Side-chain replacements in a minibinder against SdhE

The target was the FAD assembly factor SdhE from Maricaulaceae, a small protein of the family that helps attach flavin to succinate dehydrogenase. Its binding site comprised an arginine-rich helix, a neighbouring acidic stretch and nearby loops, including the N-terminal segment.

Target sequence: MSDNPFSDPNTPIDPQDRLKRLTFRAWRRGFKEADLIMGRFADTKLYSLSAEEVDEFERLLDAPDTEVYGWICGTIETPPNYEGPVLDALKAFDFEALADQGDGPSS

Starting binder, 89 residues: QNKYEFLYDEEFLKAVRKMEDRLYYVYVKLKNEKNKEIKEKIYKKYIKKLNKQYIKELKKFESKEEKKFYRSRYIKYLISLIEVLKRNQ

The two are predicted to dock like this:
């Protein structure tokens, strides 16, 4: 875990803490549909991603939620600099198959 | 198109990331603390720091869209802190 971000935001992050932080962020999006897609993807797939794929996931979390949702659903054209294997996996992700399990944020 | 990713200011995204890191830090401290009185003390200490930084950062943004995005994320994370405070009471 990074030390105290109130005083030193540049402290190196433990790789395991990084994934927990991304999962936390993934579940806390601007609307419920984005929560479910990004949060459930993080809960089920994030720990199997390569370091480069984790970087891609983080960039997607930084982007506007309405745009990312539109790219995933195919209603908005994906900009070339956001294309990648994680976005491809998100487009194919059956997040609704998990909806009946009553899962919410675990982190 | 230039309306979304090209309009994202690096300084804006940096401010959002810093806010998210601070809220996550407090979330973990609250989640890991089992003593009710200490947990409340941690919350009261850090909520003052979080709100002060939130107001400071919000004043820097010129557009209503940036302010709305930042506020929306801040509130979403604050709800998570409140949920942790209420859990197992």
């Amino acid at each position: 875990m990074s030390d105290n971000p109130f005083s030193d935001p540049n402290t190196p992050i433990d790789p395991q803490d990084r994934l927990k932080r991304l999962t936390f962020r993934a579940w806390r999006r601007g609307f419920k549909e984005a929560d479910l897609i990004m949060g459930r993807f993080a809960d089920t797939k994030l720990y199997s991603l390569s370091a480069e794929e984790v970087d891609e996931f983080e960039r997607l979390l930084d982007a506007p939620d309405t745009e990312v949702y539109g790219w995933i659903c195919g209603t908005i054209e994906t900009p070339p600099n956001y294309e990648g294997p994680v976005l491809d996996a998100l487009k194919a992700f059956d997040f609704e198959a998990l909806a009946d399990q009553g899962d919410g944020p675990s982190s | 198109q230039n309306k979304y990713e090209f309009l994202y200011d690096e300084e804006f995204l940096k401010a959002v990331r810093k806010m998210e890191d601070r809220l996550y830090y407090v979330y973990v401290k609250l989640k890991n603390e089992k003593n009710k009185e200490i947990k409340e003390k941690i919350y009261k200490k850090y909520i003052k720091k979080l709100n002060k930084q939130y107001i400071k950062e919000l004043k820097k943004f010129e557009s209503k869209e940036e302010k709305k995005f930042y506020r929306s994320r801040y509130i979403k994370y604050l709800i998570s802190l409140i949920e942790v405070l209420k859990r197992n009471q």

All structures and outcomes described here came from modelling, and none was checked by experiment. Each step made one or more replacements in the binder and was compared with the current lead, initially the starting design.

In that design, the binder's first helix lay against target Arg21, Phe24 and Arg25, and joined the second helix in surrounding target Phe6. The third helix reached target Arg28 and Asp65.

The first step combined Glu5Asp, Arg17Leu, Tyr24Trp and Tyr25Val, and predicted binding was greatly reduced. Leu17 could not keep the arginine's salt bridge to target Asp62, Trp24 lost the hydrogen bond to target Asp17, and Val25 covered less of the target's N-terminal segment. Position 5 made no steady contact in either form. Any of these losses could have contributed.

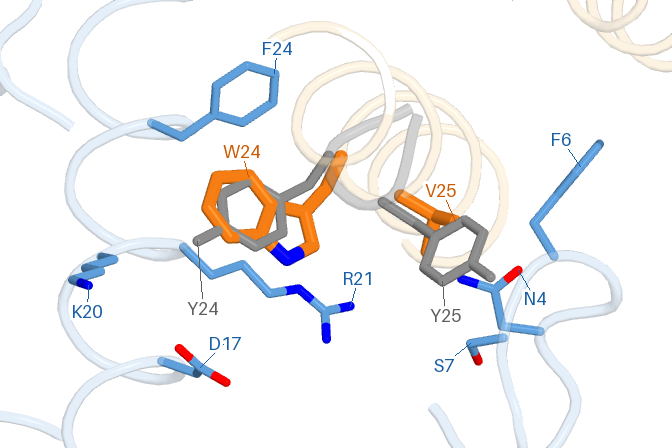
Tyr24Trp and Tyr25Val near target Phe6, Asp17 and Phe24, with old side chains gray, new ones orange and target residues blue. The close-ups each come from a single predicted structure, whose polar contacts are dashed; the text goes by what most predictions agree on, which may be fewer bonds.

Tyr46Gln, in the second helix, came out far behind in the prediction. The tyrosine had packed against target Phe6, whereas glutamine found no steady partner. The binder shifted, and its Val26 also left Phe6, suggesting that the aromatic ring had helped hold the pocket together.

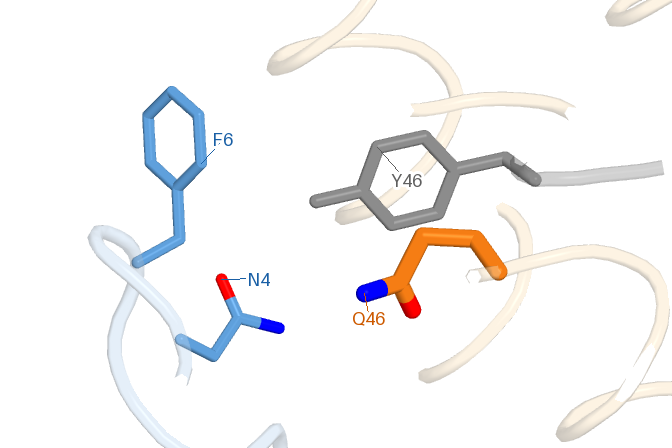
Tyr46Gln beside target Asn4 and Phe6.

With Arg22Val, predicted binding was essentially unchanged, and the starting design remained the lead. Valine kept the arginine's contact with target Phe6 but not Pro5. As the binder shifted, its Tyr25 and Val26 left Phe6 while Leu7 and Tyr8 gained contacts with target Ala63 and Asn81, respectively, perhaps offsetting the loss.

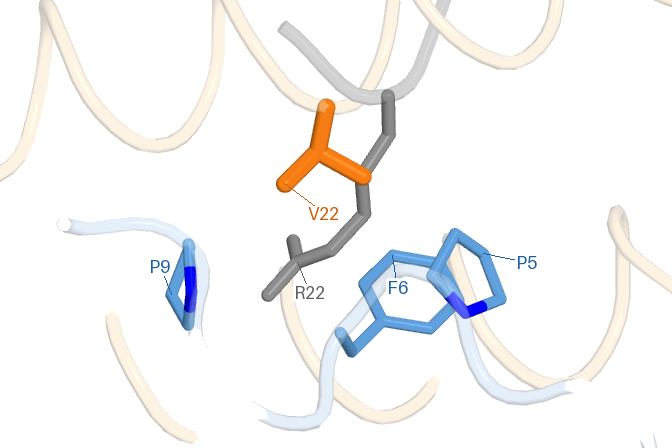
Arg22Val beside target Pro5, Phe6 and Pro9.

Tyr77His, in the third helix, was predicted to weaken binding. Both rings packed against target Phe24 and Arg28, so the contacts offered no clear explanation. The smaller, more polar histidine may have covered that surface less well.

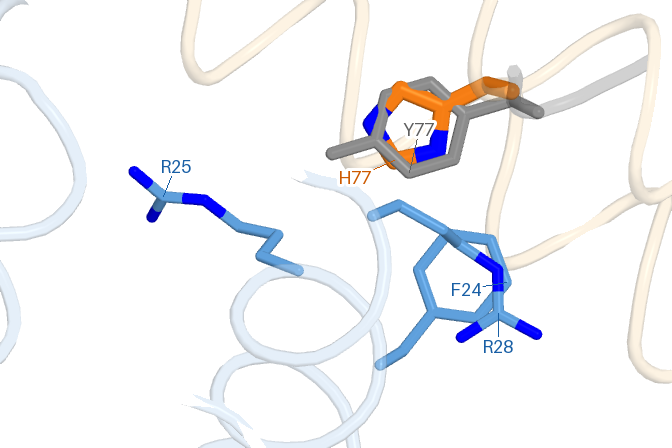
Tyr77His beside target Phe24, Arg25 and Arg28.

The next step joined Tyr8Leu, Glu20Asp, Tyr24Ala and Arg73Tyr, and predicted binding fell sharply. The complex could not be modelled reliably, leaving the new contacts unknown. In the lead, Glu20 and Arg73 formed salt bridges with target Arg25 and Asp65, and Tyr24 lay across the arginine-rich helix, so several supports may have gone together.

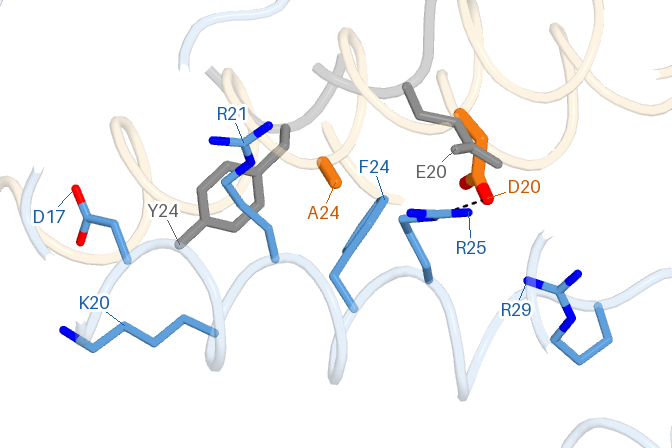
Tyr24Ala and Glu20Asp with target Asp17, Arg21, Phe24 and Arg25.

Leu50Val came out behind in the prediction. Valine still touched target Phe6, although its shorter side chain probably filled the pocket less fully. Elsewhere, binder Tyr4 lost its packing against target Glu67.

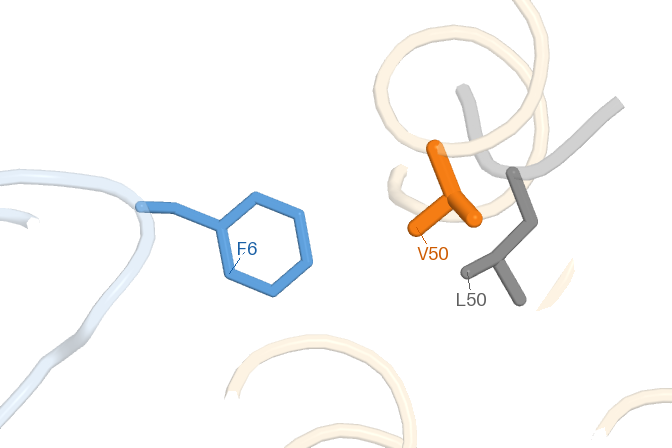
Leu50Val beside target Phe6.

Tyr24Trp was then tried alone, and predicted binding was reduced. Tryptophan preserved the packing against target Lys20, Arg21 and Phe24 but lost the hydrogen bond to Asp17. The larger ring apparently offered nothing to make up for the missing hydroxyl.

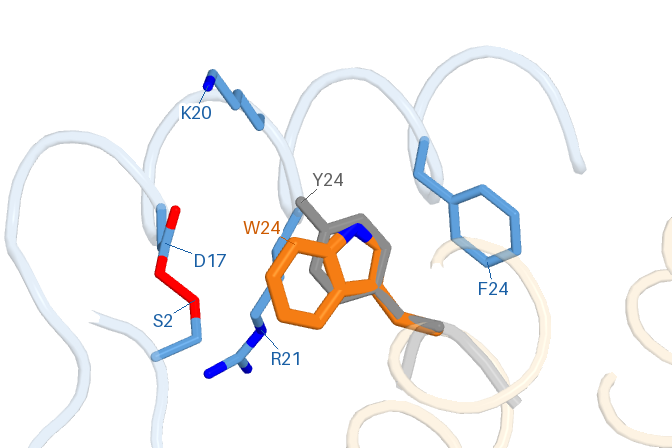
Tyr24Trp among target Asp17, Lys20, Arg21 and Phe24.

Together, Tyr8Leu, Arg17Thr, Tyr46Phe and Arg73Lys were predicted to weaken binding greatly, and no dependable arrangement emerged. Threonine could not reproduce the salt bridge from Arg17 to target Asp62. Lysine retained the charge of Arg73 but lacked its guanidinium group, which had engaged both target Asp65 and the Leu61 backbone. Individual effects could not be separated.

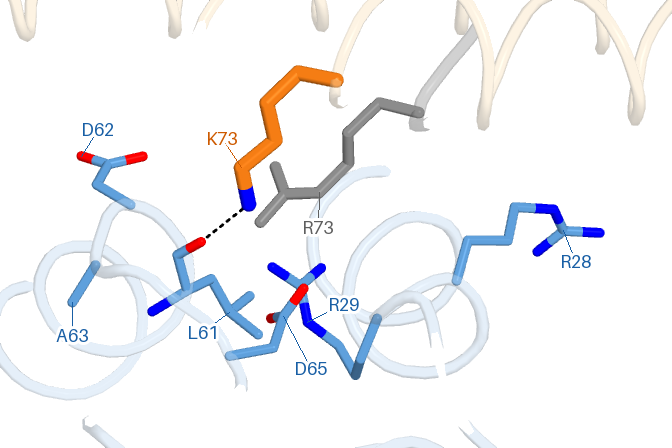
Arg73Lys with target Arg29, Leu61 and Asp65.

With Lys3Tyr and Leu23Phe, predicted binding was improved, and this design became the current lead. Position 3, in the binder's N-terminal loop, had no steady target contact before or after. Phe23 grazed target Phe24, which leucine had not steadily reached, while binder Tyr4 lost its packing against target Glu67. Added aromatic contact may have helped, but these small differences hardly explained the gain.

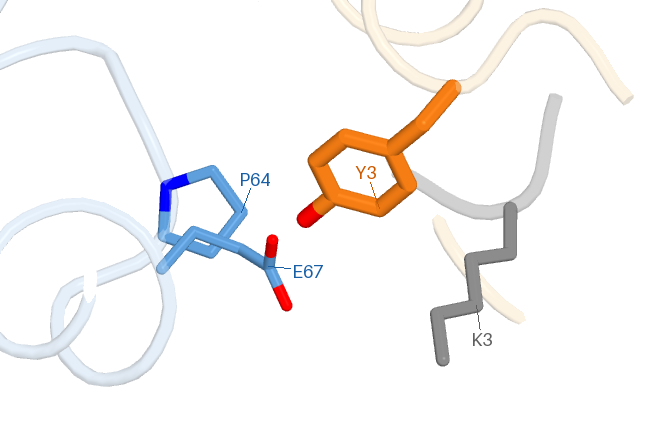
Lys3Tyr with target Pro64 and Glu67.

Glu20Asp paired with Phe23Tyr came out far behind the new lead in the prediction, without a trustworthy placement on the target. Aspartate might have been too short to keep the salt bridge to target Arg25, or the added hydroxyl might have fitted poorly near target Phe24.

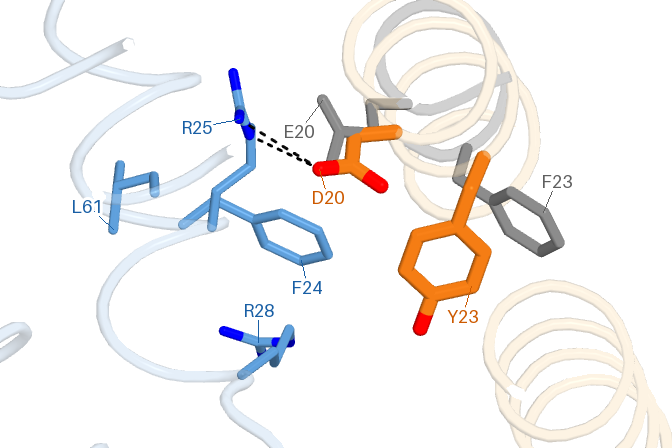
Glu20Asp and Phe23Tyr with target Phe24, Arg25 and Arg28.

Predicted binding was reduced by Tyr3Glu and Phe23Val. Position 3 again had no steady partner, and valine gave up the light contact with target Phe24, although binder Ser80 gained one. The result was consistent with a benefit from at least one of the two aromatic rings, without showing which.

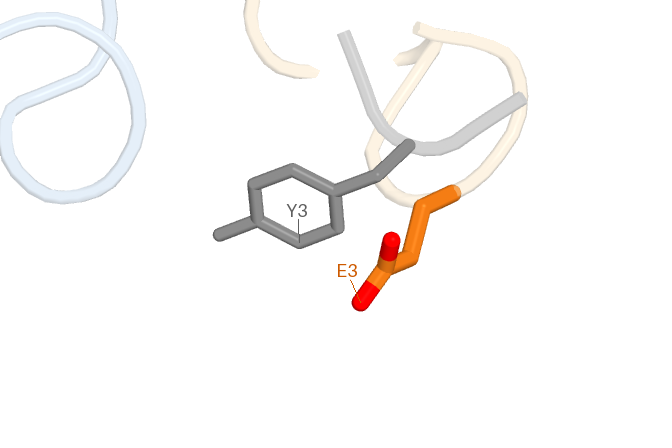
Tyr3Glu, with the old binder laid onto the new pose and no target residue near enough to draw.

The combination of Tyr4Glu, Leu7Phe, Tyr24Arg and Tyr27Ala was predicted to weaken binding severely, and the binder's position became uncertain. Leu7 had rested on target Pro64, and Tyr24 and Tyr27 on target Phe24. Removing both rings, while introducing a positive charge near target Lys20 and Arg21, was a plausible cause.

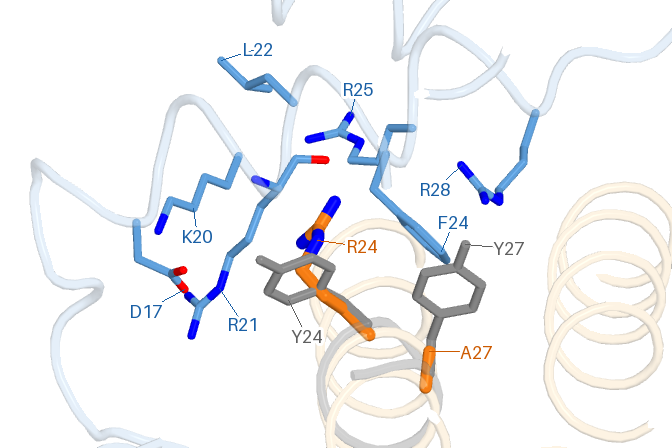
Tyr24Arg and Tyr27Ala, laid onto the earlier design's pose, with target Lys20, Arg21 and Phe24.

Glu20Lys, Tyr25Leu, Phe69Leu and Arg73Glu likewise came out far behind in the prediction, with no reliable complex. The charge reversals would have put lysine opposite target Arg25 and glutamate opposite target Asp65, probably turning attraction into repulsion. The two leucines also replaced rings near target Phe6 and Pro64, so charge alone could not be blamed.

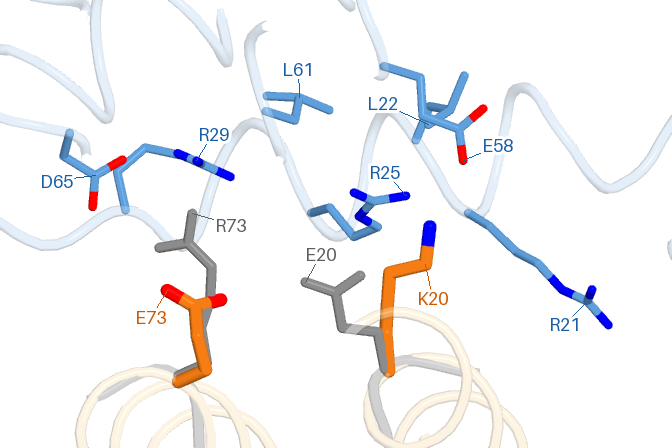
Arg73Glu and Glu20Lys, laid onto the earlier design's pose, with target Arg25, Arg29 and Asp65.

Tyr24Trp was tried again, now on the lead carrying Tyr3 and Phe23, and predicted binding was greatly reduced. Once more, packing on the target helix survived and the hydrogen bond to target Asp17 disappeared. The contacts did not explain why the penalty was larger this time.

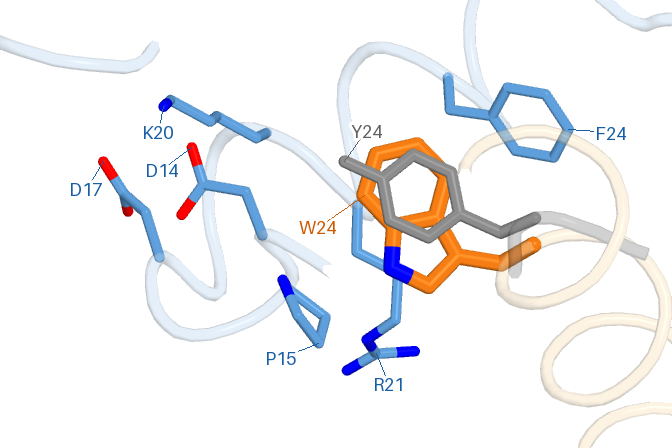
Tyr24Trp among target Asp17, Lys20, Arg21 and Phe24.

Tyr25Glu was predicted to strengthen binding and became the current lead. Tyrosine had packed against target Asn4, Pro5 and Phe6. Glutamate kept the Phe6 contact, hydrogen-bonded to the side chain and backbone of target Ser7, and formed a salt bridge with target Arg21. Binder Tyr4 also regained contact with target Glu67. A carboxylate seemed well suited to linking the target's N-terminal segment with its basic helix, something the valine and leucine tried earlier could not have done.

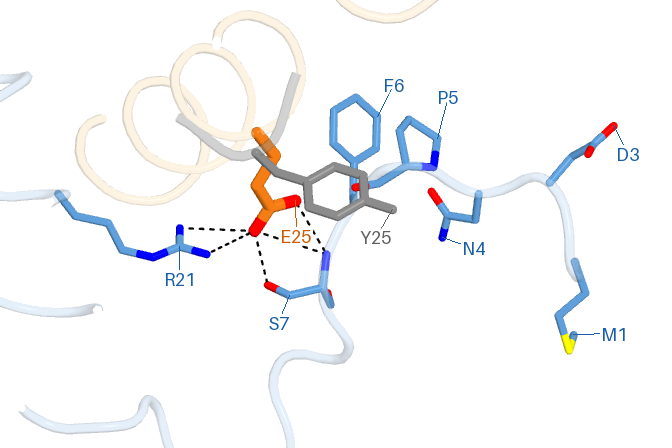
Tyr25Glu with target Asn4, Pro5, Phe6, Ser7 and Arg21.

Leu7Arg, in the binder's N-terminal loop, reduced predicted binding. Leucine had packed against target Ala63 and Pro64, whereas arginine only brushed target Asn81, and binder Tyr4 lost its hydrogen bond to target Glu67. In this setting, nonpolar packing appeared to have been exchanged for a charge without a partner.

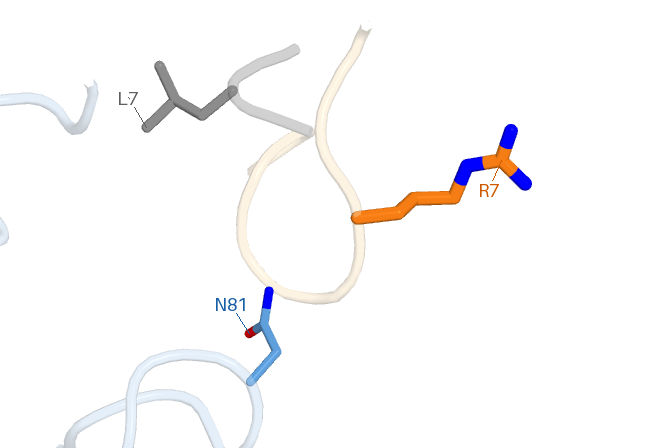
Leu7Arg near target Asn81, with the old binder laid onto the new pose.

Tyr27Asp came out far behind in the prediction. Tyrosine had packed against target Phe24, but aspartate made no steady contact. The binder shifted, losing the contacts of its Tyr4 with target Glu67 and its Leu13 with target Asp62. A short, charged side chain was probably a poor substitute against an aromatic ring.

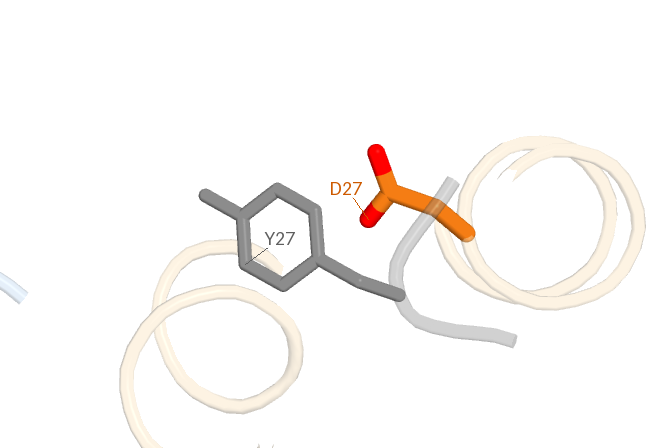
Tyr27Asp, with the old binder laid onto the new pose and no target residue near enough to draw.

When Leu7Arg was combined with Leu13Ile, Lys18Arg and Lys76Val, predicted binding was improved, and all four were kept. This time Arg7 packed against target Pro64 and Tyr82, formed a salt bridge with Glu67 and hydrogen-bonded to Tyr82 through its backbone. Binder Phe6 gained contacts with target Arg59, Asn81 and Tyr82, while binder Tyr4 left Glu67. Ile13 kept the packing on target Asp62, and position 18 remained without steady contact. Val76 still packed against target Arg28 and Arg29, shedding a positive charge beside them at the cost of a salt bridge to Asp35 and a hydrogen bond to the Arg29 backbone. Because Leu7Arg alone had been unfavorable, its new contacts apparently depended on the accompanying replacements, and no single one could be credited.

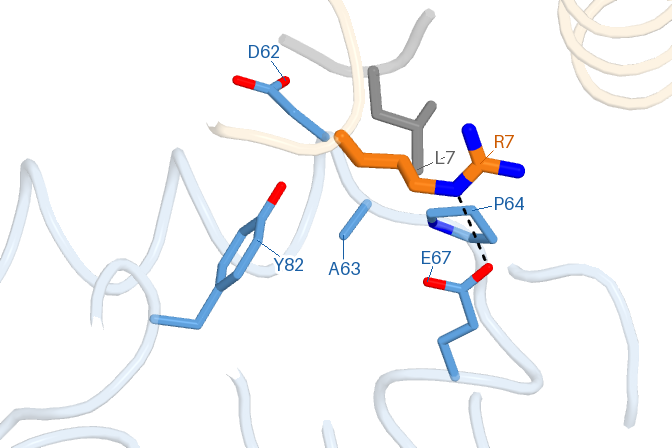
Leu7Arg with target Pro64, Glu67 and Tyr82.

This design was the best overall, with a confidently modelled interface and predicted binding far stronger than at the start. It carried Lys3Tyr, Leu7Arg, Leu13Ile, Lys18Arg, Leu23Phe, Tyr25Glu and Lys76Val.

Final binder: QNYYEFRYDEEFIKAVRRMEDRFYEVYVKLKNEKNKEIKEKIYKKYIKKLNKQYIKELKKFESKEEKKFYRSRYIVYLISLIEVLKRNQ

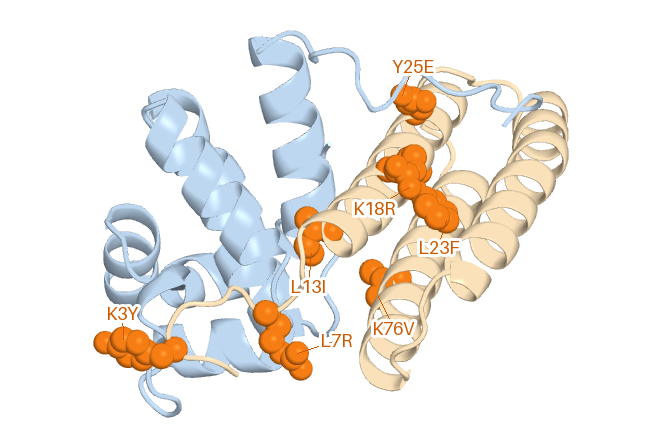
The final complex, with the target pale blue, the binder pale orange and side chains that differ from the start as orange spheres.

Overall, the predictions favored large nonpolar or aromatic side chains around two target phenylalanines: binder Tyr46 and Leu50 at Phe6, and Tyr24, Tyr27 and Tyr77 at Phe24, possibly helped by Phe23. Tyrosine was preferred to tryptophan at position 24, although its hydrogen bond to target Asp17 was absent from the final model and may not have been the whole reason.

Around these patches, the predictions favored complementary charges, most clearly binder Glu25 facing target Arg21 and Ser7. Binder Glu20 opposite target Arg25, Arg17 opposite Asp62 and Arg73 opposite Asp65 also seemed worth keeping, though they were only changed in combinations. Arginine at binder position 7 was favored only in the setting where it reached target Glu67. The changes to avoid were smaller or more polar side chains at positions 27, 46, 50 and 77, tryptophan at position 24 and, more tentatively, shortening or reversing the charged partners at positions 17, 20 and 73.